Side-chain recognition between a nanobody and phosphoribosyl-ATP pyrophosphatase

The target, phosphoribosyl-ATP pyrophosphatase from a Rhodospirillaceae bacterium: MKHRLDELFDTIREKKSANPKISYTAKLLKSGTGTIAQKVGEEAVETIIEAVSGRQKQLVNESVDLLYHLMVLWVDSDIKLQNIWDEIDRRASKSGIEEKANRGEKKL

The starting nanobody: QVQLQESGGGLVQPGGSLRLSCAASGSGLKKYTFGWYRQPPGKQREWVATIDSDGDTDYADSVKGRFAISRDNAKNTVYLQMNDLKPEDTAVYYCNAIYSLLTSWGQGTQVTVSS

A model of the two together, with the target as the first chain:
Amino acid sequence: MKHRLDELFDTIREKKSANPKISYTAKLLKSGTGTIAQKVGEEAVETIIEAVSGRQKQLVNESVDLLYHLMVLWVDSDIKLQNIWDEIDRRASKSGIEEKANRGEKKL
Amino acid sequence: QVQLQESGGGLVQPGGSLRLSCAASGSGLKKYTFGWYRQPPGKQREWVATIDSDGDTDYADSVKGRFAISRDNAKNTVYLQMNDLKPEDTAVYYCNAIYSLLTSWGQGTQVTVSS
């Protein structure tokens, strides 16, 4: 069974060929990298505002919008979701290897 | 969540004019793209016009030059000015609002153009 984030990513990719006159995602994907990146920045700021204001439900909403727009940016840049997971795994594995090699002297 | 309510429909003669209103409520309304769609009798719903958060507009070819979409962010209202109405414009008109994964629809308002 696919993770919900994998399903979201696939849905966004499918919208590349959808009608931009009626699909928000399709229009965003045709608008260019600069516009997409601006939306990521805007949602990041809104997420911060809700977090520091303590508005938990609104923070969830803005977090979903931030994740969505970041995934649109990945699709626009021809990044696959697996590329993101692989980089996370690489960093987690390297940290584990380094910690074992540095046993006895904790610098990290 | 955005909630939408259309108004301003009615019966009008060919060549006449109507202005539809779409009252929006909810949070974050300024970031939404709003649109007007219509469903003619016995047909599927079709796109009419769109206005994005920057105020940029787009129109279906069948209504260009006759219809104008606008938004008033202070009143949270979207308008569709319809001029030079034709019998083919007879439909239920719907307002929608879209942003990210969110799509909201109004309940519709009937426009009938009949001589």
């Amino acid at each position: 069974m696919k993770h919900r984030l994998d399903e979201l990513f696939d849905t966004i990719r499918e919208k590349k060929s959808a009608n931009p006159k009626i699909s928000y995602t399709a229009k965003l994907l045709k608008s260019g990298t600069g516009t997409i990146a601006q939306k990521v920045g805007e949602e990041a700021v809104e997420t911060i505002i809700e977090a520091v204001s303590g508005r938990q439900k609104q923070l969830v909403n803005e977090s979903v919008d931030l994740l969505y727009h970041l995934m649109v940016l990945w699709v626009d840049s021809d990044i696959k979701l697996q590329n993101i997971w692989d980089e996370i795994d690489r960093r987690a594995s390297k940290s584990g290897i380094e910690e074992k090699a540095n046993r006895g002297e904790k610098k990290l | 969540q955005v909630q939408l309510q259309e108004s301003g429909g009615g019966l009008v003669q060919p060549g006449g004019s109507l202005r539809l209103s779409c009252a929006a409520s909810g949070s974050g309304l300024k970031k939404y793209t709003f649109g007007w769609y219509r469903q003619p009798p016995g047909k599927q719903r079709e796109w009419v016009a769109t206005i994005d958060s920057d105020g940029d507009t787009d129109y279906a070819d069948s209504v260009k030059g006759r219809f104008a979409i606008s938004r008033d962010n202070a009143k949270n209202t979207v308008y569709l000015q319809m001029n030079d109405l034709k019998p083919e414009d007879t439909a239920v008109y719907y307002c929608n609002a879209i942003y990210s994964l969110l799509t909201s629809w109004g309940q519709g308002t009937q426009v009938t153009v009949s001589s």

The site on the target combines a loop, Lys21 to Ser23, with helices bearing the aromatic Tyr24, Tyr68 and His69 and the acidic Glu43, Glu46, Glu62 and Asp65. The nanobody initially meets the loop with framework residues Tyr37 and Trp47. Its Lys31, in CDR1, pairs with target Glu46, Glu62 and Asp65, while Asp52 and Asp58, in CDR2, pair with target Lys27 and Lys21, respectively. CDR3 residues 98 to 101 lie against the helices.

All structures and binding effects here are computational predictions, with no experimental measurement behind them. Numbering runs sequentially along each chain and follows no antibody scheme. Mutations are always in the nanobody, and each variant is made from and compared with the parent, the best design up to that point.

T33L, in CDR1, is predicted to bind about as well as the parent. Thr33 has no persistent contact, whereas leucine reaches target Tyr24, and binder Asp52 settles against target Lys27. The added contact brings no evident advantage, and threonine stays.

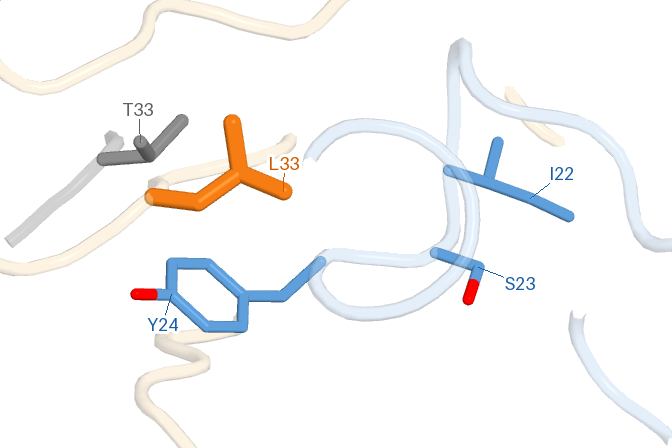
T33L beside target Ile22, Ser23 and Tyr24, with the old side chain gray, the new one orange and target residues blue. These views use one predicted model apiece and draw its polar contacts as dashes; the text follows the consensus of the predictions, so the two can differ.

Y99F, in CDR3, is predicted to bind better. The ring still rests against target Tyr24, Asp65 and His69, but loses its contact and hydrogen bond with Glu43. Binder Ser100 also loses its hydrogen bond to target Asp65, while Leu101 gains contact with target Thr11. A partly buried hydroxyl must repay the cost of shedding water, and this one may not. The variant becomes the parent.

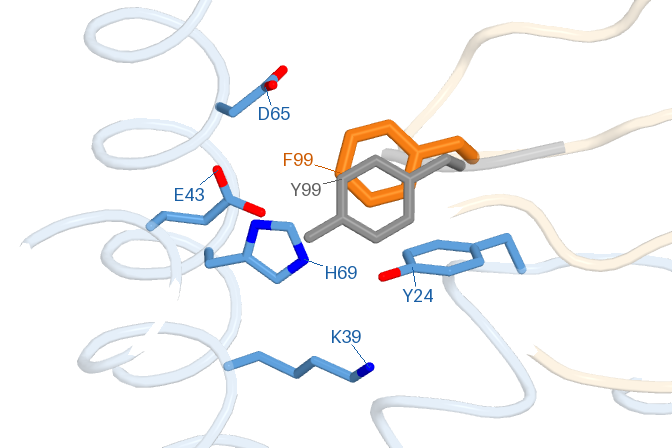
Y99F with target Tyr24, Lys39, Glu43, Asp65 and His69.

T33L, now on the Phe99 background, gives a poorer predicted binder. Leucine again lies against target Tyr24, which threonine only grazes, and binder Asp52 and Asp58 gain contact with their lysine partners. However, binder Leu101 loses target Thr11. These shifts do not clearly explain the decline, and the mutation is set aside.

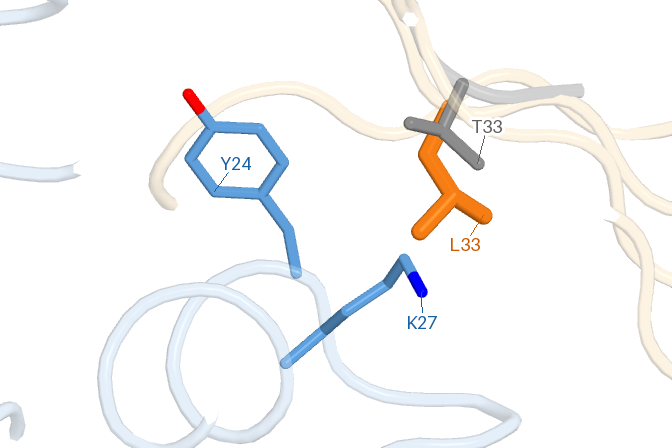
T33L with target Tyr24 and Lys27.

K31L/S53F/F99L is predicted to bind far worse. In the parent, Lys31 forms salt bridges with the target's acidic cluster, now including Glu43; Ser53, in CDR2, hydrogen-bonds to target Lys39; and Phe99 lies between target Tyr24 and His69. The variant cannot be placed reliably on the target. Removing a charge, a hydroxyl and a well-seated ring could each contribute.

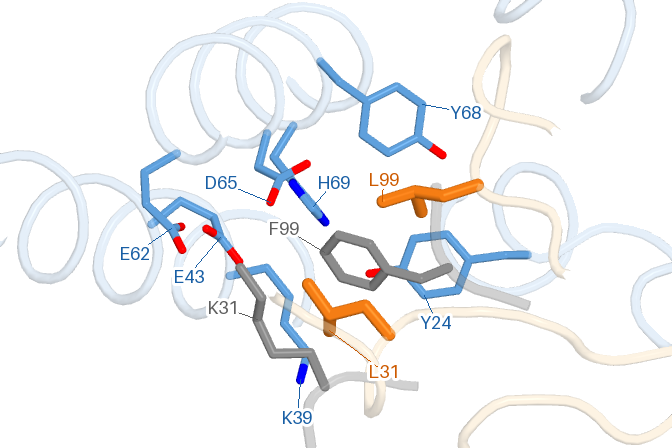
K31L and F99L with target Tyr24, Glu43, Glu62, Asp65 and His69.

K31Y/F99T/L101W is also a much poorer predicted binder, with no dependable model of the complex. Tyrosine lacks the charge of Lys31, threonine offers much less surface than Phe99, and tryptophan is bulkier than the leucine that touches target Thr11 and Tyr68. The effects cannot be separated, and the parent stands.

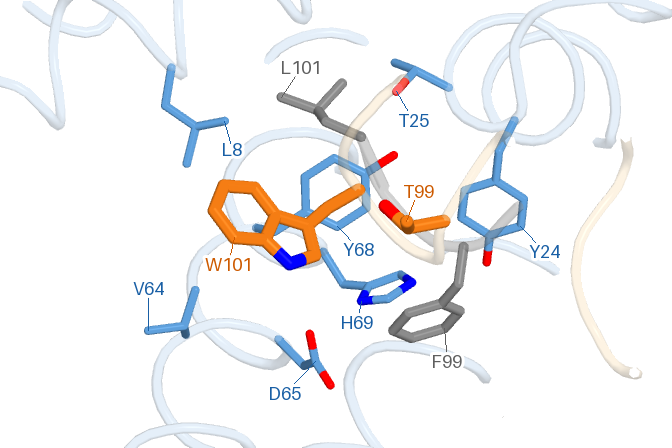
L101W and F99T with target Leu8, Tyr24, Asp65, Tyr68 and His69.

T33L/I98D/L101N is predicted to bind better. Leu33 extends along target Ile22, Ser23 and Tyr24. Where Ile98 merely rests against Tyr24, aspartate hydrogen-bonds to its backbone, plausibly because a carboxylate suits an available main-chain NH. Asn101 keeps the contact with target Tyr68 and exchanges Thr11 for Leu8. Binder Asp52 draws against target Lys27, and Asp58 touches target Lys21 but loses their salt bridge. No single mutation can take the credit, and all three pass into the new parent.

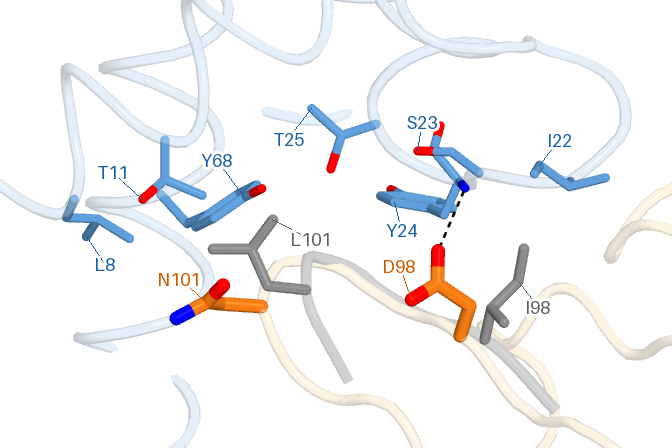
L101N and I98D with target Leu8, Thr11, Ser23, Tyr24 and Tyr68.

S100A, in CDR3, yields a better predicted binder. Both side chains touch target Tyr68, and the only contact lost is between binder Asp58 and target Lys21. Serine has had no hydrogen bond to the target since Y99F, so a methyl group probably fits the same space without burying an unpartnered hydroxyl. Ala100 is carried forward.

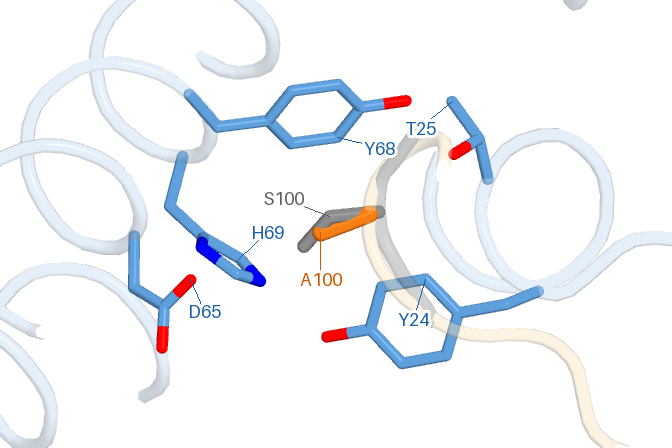
S100A with target Tyr24, Asp65, Tyr68 and His69.

D98Y is predicted to bind much worse. Tyrosine lies against target Ser23 and Tyr24 and hydrogen-bonds to Lys15, but the bond to the Tyr24 backbone disappears, and binder Leu33 loses target Ser23. The new contacts apparently cannot replace a short polar link to the main chain, so Asp98 remains.

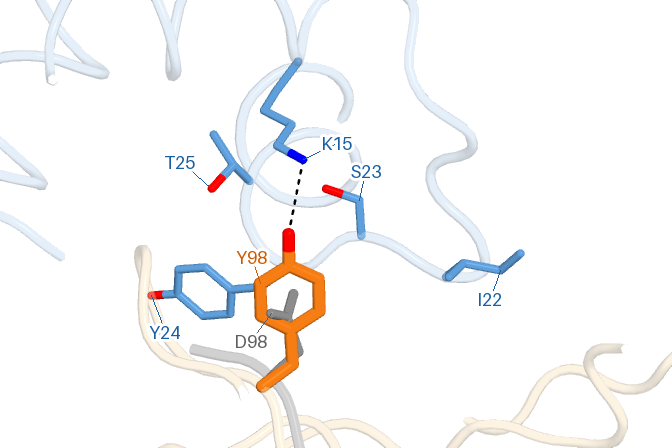
D98Y with target Lys15, Ile22, Ser23 and Tyr24.

With N101P, the design is a far poorer predicted binder. Proline retains the contacts with target Leu8 and Tyr68 and adds Thr11, while binder Asp58 regains target Lys21. Contacts alone do not account for the result. Proline removes a backbone NH and restricts the chain's geometry, which may strain CDR3. Asn101 is kept.

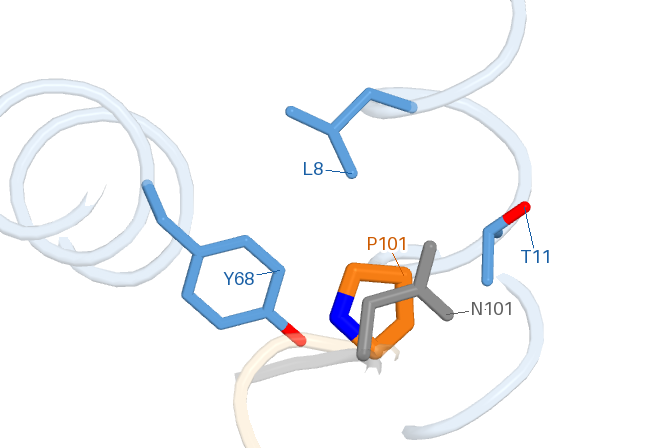
N101P with target Leu8, Thr11 and Tyr68.

L33Q is predicted to bind worse. Leucine sits steadily against target Ser23 and Tyr24, whereas glutamine only brushes these residues, Lys21, Ile22 and Lys27. Binder Asp52 loses its close fit with Lys27, although Asp58 gains contact with Lys21. In this background, a nonpolar side chain seems to suit the spot better than an amide without a steady partner, and leucine stays.

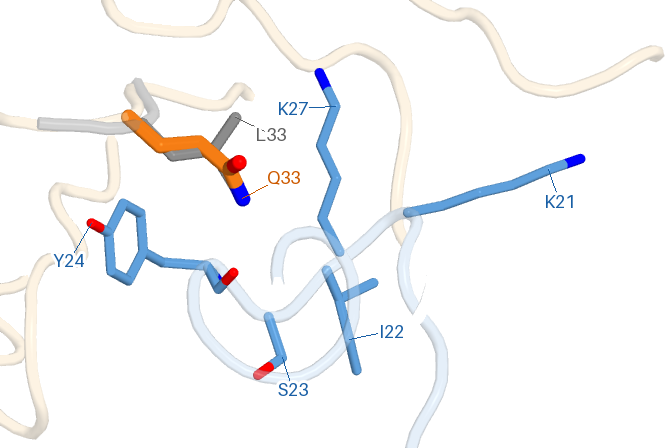
L33Q with target Lys21, Ile22, Ser23, Tyr24 and Lys27.

K31Y/F99L/A100L makes a much poorer predicted binder. It gives up the charge facing the target's acids and the ring beside target His69, and enlarges the side chain next to target Tyr68. No trustworthy bound arrangement emerges, so the contribution of each change is uncertain. The parent is unchanged.

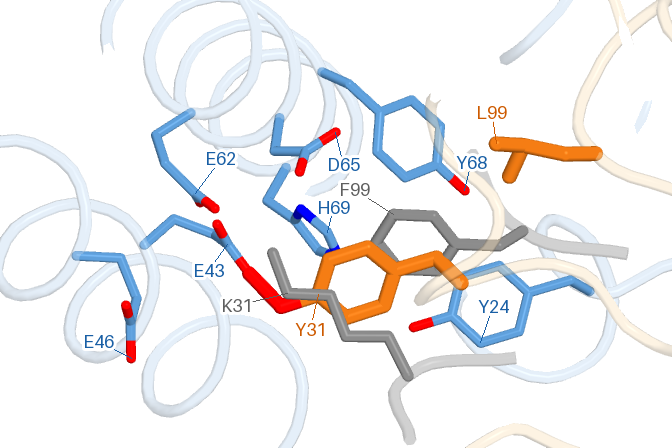
K31Y and F99L with target Tyr24, Glu43, Glu46, Glu62, Asp65 and His69.

The CDR2 variant D52L is predicted to bind worse. Leucine still touches target Lys27 but cannot form aspartate's salt bridge, and binder Asp58 picks up contact with target Lys21. Because leucine preserves the contact while removing the charge, the ion pair appears to be what matters. Asp52 is retained.

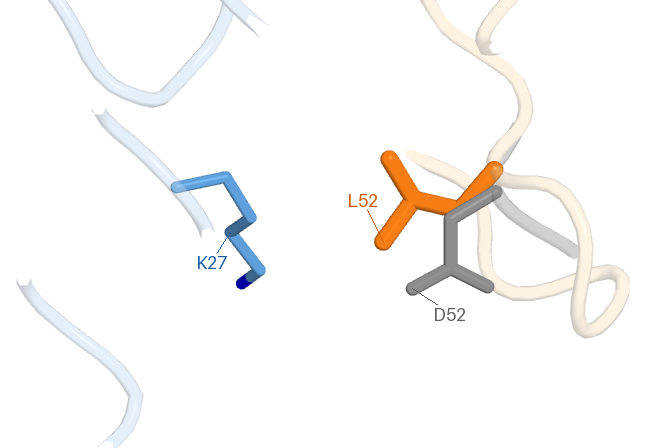
D52L with target Lys27.

A100Y is predicted to bind far worse. The larger side chain keeps target Tyr68 and reaches Leu8, but binder Asn101 loses both of those contacts. A new salt bridge between binder Asp54 and target Lys39 does not compensate. Tyrosine seems to displace its own neighbor, and alanine stays.

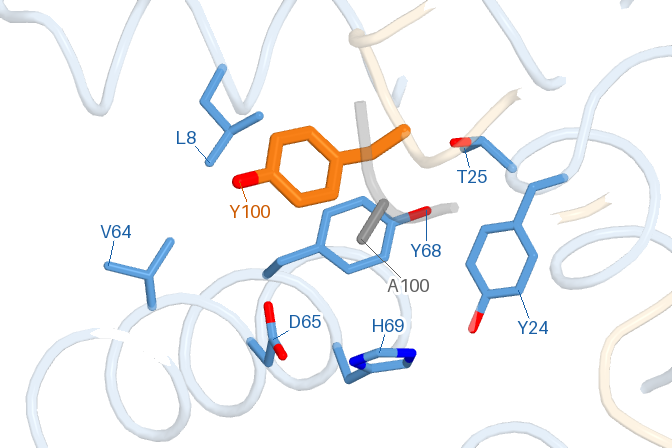
A100Y with target Leu8, Tyr24, Asp65, Tyr68 and His69.

T50Y/F99Y/A100M is a far poorer predicted binder. In CDR2, Thr50 hydrogen-bonds to the backbone of target Lys21; tyrosine instead leans on Lys21 and Lys27, and binder Trp47 takes up a bond to that backbone. Tyr99 adds hydrogen bonds to target Glu43 and Asp65. Met100 spreads across target Asp65, Tyr68 and His69, while binder Asn101 loses Tyr68. The decline agrees with the single mutations at 99 and 100, though it leaves the effect of T50Y unknown. None of the changes is kept.

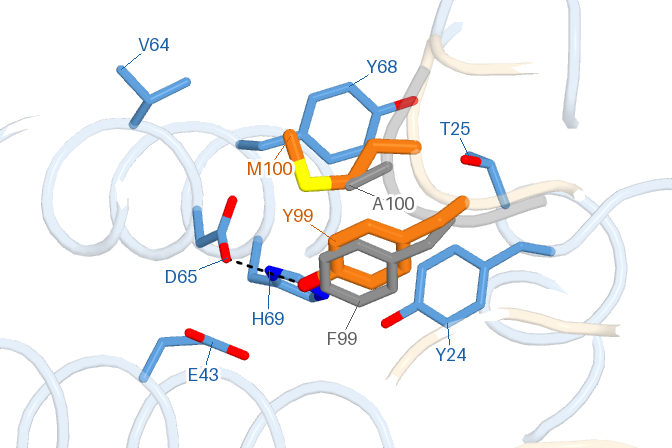
F99Y and A100M with target Tyr24, Glu43, Asp65, Tyr68 and His69.

D52E/D98Y/N101R is predicted to bind much worse, and its position on the target is unresolved. It lengthens the acid paired with target Lys27, replaces the aspartate bonded to the Tyr24 backbone, and puts a long cation where asparagine meets target Leu8 and Tyr68. D98Y alone is strongly unfavorable, so little can be inferred about the other two mutations. The parent holds.

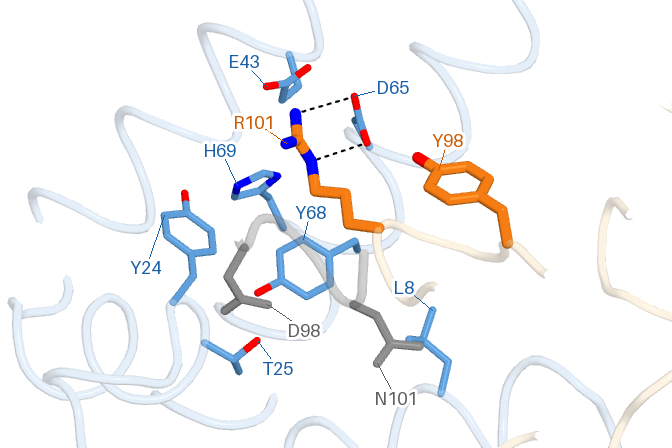
N101R and D98Y with target Leu8, Tyr24, Asp65 and Tyr68.

D98F gives a much poorer predicted binder. Phenylalanine covers target Ile22, Ser23 and Tyr24, and binder Asp58 touches target Lys21. As with tyrosine, however, the backbone hydrogen bond is lost and Leu33 parts from Ser23. Either ring probably crowds a place better served by a small hydrogen-bond acceptor, and aspartate is again retained.

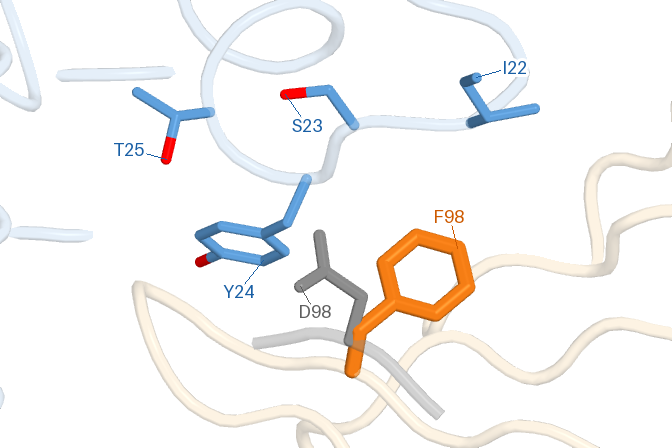
D98F with target Ile22, Ser23, Tyr24 and Thr25.

K31R/D98N/N101R is predicted to bind far worse. Arg31 pairs with target Glu43, Glu62 and Asp65 but misses Glu46. Asn98 keeps the bond to the Tyr24 backbone and adds one to that of Ile22. Arg101 touches target Leu8 but not Tyr68, and binder Asp58 gains target Lys21. A cation at 31 and a backbone bond at 98 are evidently not sufficient. The lost contacts or the added positive charge may be responsible, and the variant is dropped.

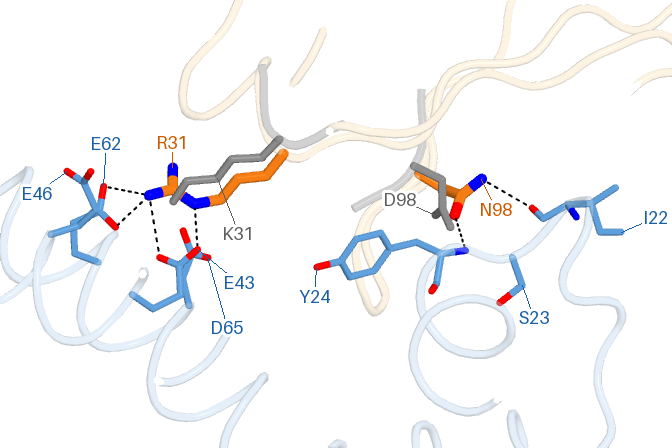
K31R and D98N with target Ile22, Tyr24, Glu43, Glu46, Glu62 and Asp65.

D58S/D98F/F99W is a much poorer predicted binder. Ser58 touches target Lys21, where aspartate has no steady contact. Phe98 trades the backbone bond for contact with Tyr24, and Trp99 keeps phenylalanine's partners while adding a hydrogen bond to target Asp65. Elsewhere, binder Lys31 loses Glu46, Leu33 loses Ser23 and Tyr37 loses Ile22, suggesting a shift across the interface. D98F could explain much of the decline by itself, and the parent is kept.

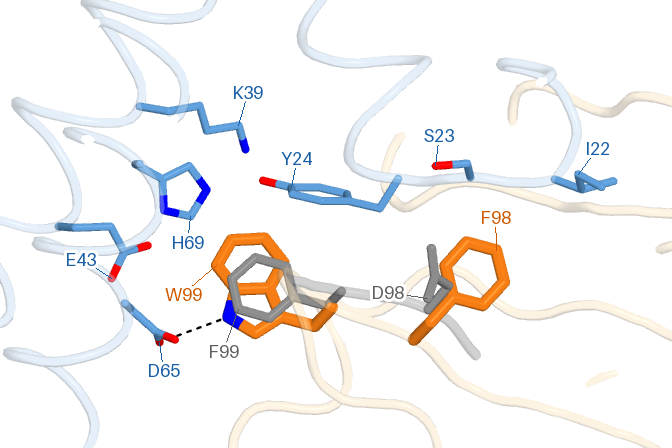
F99W and D98F with target Ser23, Tyr24, Asp65 and His69.

K31N is predicted to bind worse. Lysine's salt bridges to target Glu43, Glu46, Glu62 and Asp65 give way to faint contact with Tyr24 and Glu43. Asparagine is probably both too short and, being neutral, poorly matched to this cluster. Lys31 stays.

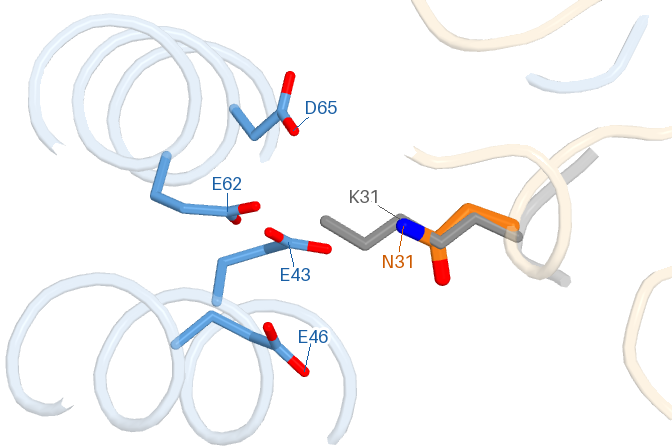
K31N with target Glu43, Glu46, Glu62 and Asp65.

The best design overall, T33L/I98D/Y99F/S100A/L101N, is predicted to bind far better than the starting nanobody, and its interface is modelled with confidence.

Its sequence: QVQLQESGGGLVQPGGSLRLSCAASGSGLKKYLFGWYRQPPGKQREWVATIDSDGDTDYADSVKGRFAISRDNAKNTVYLQMNDLKPEDTAVYYCNADFANLTSWGQGTQVTVSS

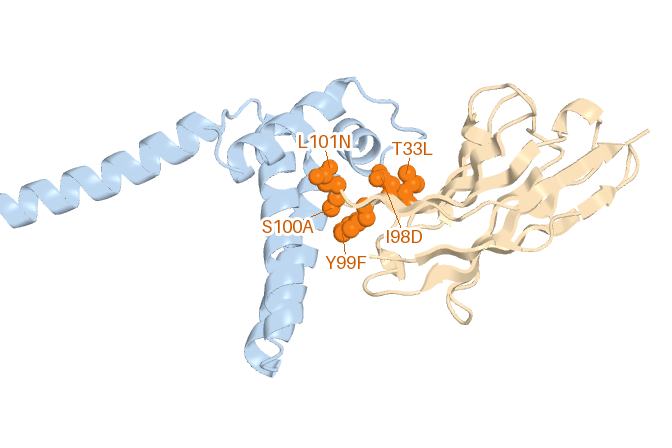
The final complex, with the target pale blue, the nanobody pale orange and side chains that differ from the start shown as orange spheres.

For this target, the predictions favor a binder with Lys31 facing the acidic cluster and Asp52 paired with target Lys27. Along the target loop and adjoining Tyr24, they favor Asp98 bonded to the backbone, with nonpolar Leu33 nearby, although leucine appears in an improved design only together with Asp98 and Asn101. Binder Tyr37, Trp47 and Thr50 also hold this loop, but none is tested alone. Against the helices, the preferred set is a ring without a hydroxyl at 99, a small nonpolar residue at 100, and asparagine at 101 beside target Leu8 and Tyr68.

The predictions argue against removing the charges at 31 and 52, and against glutamine at 33, aromatic rings at 98, bulk at 100 and proline at 101. Extra contacts are a poor guide here, since several variants that add them are predicted to bind much worse, often while a neighboring residue loses its own hold on the target.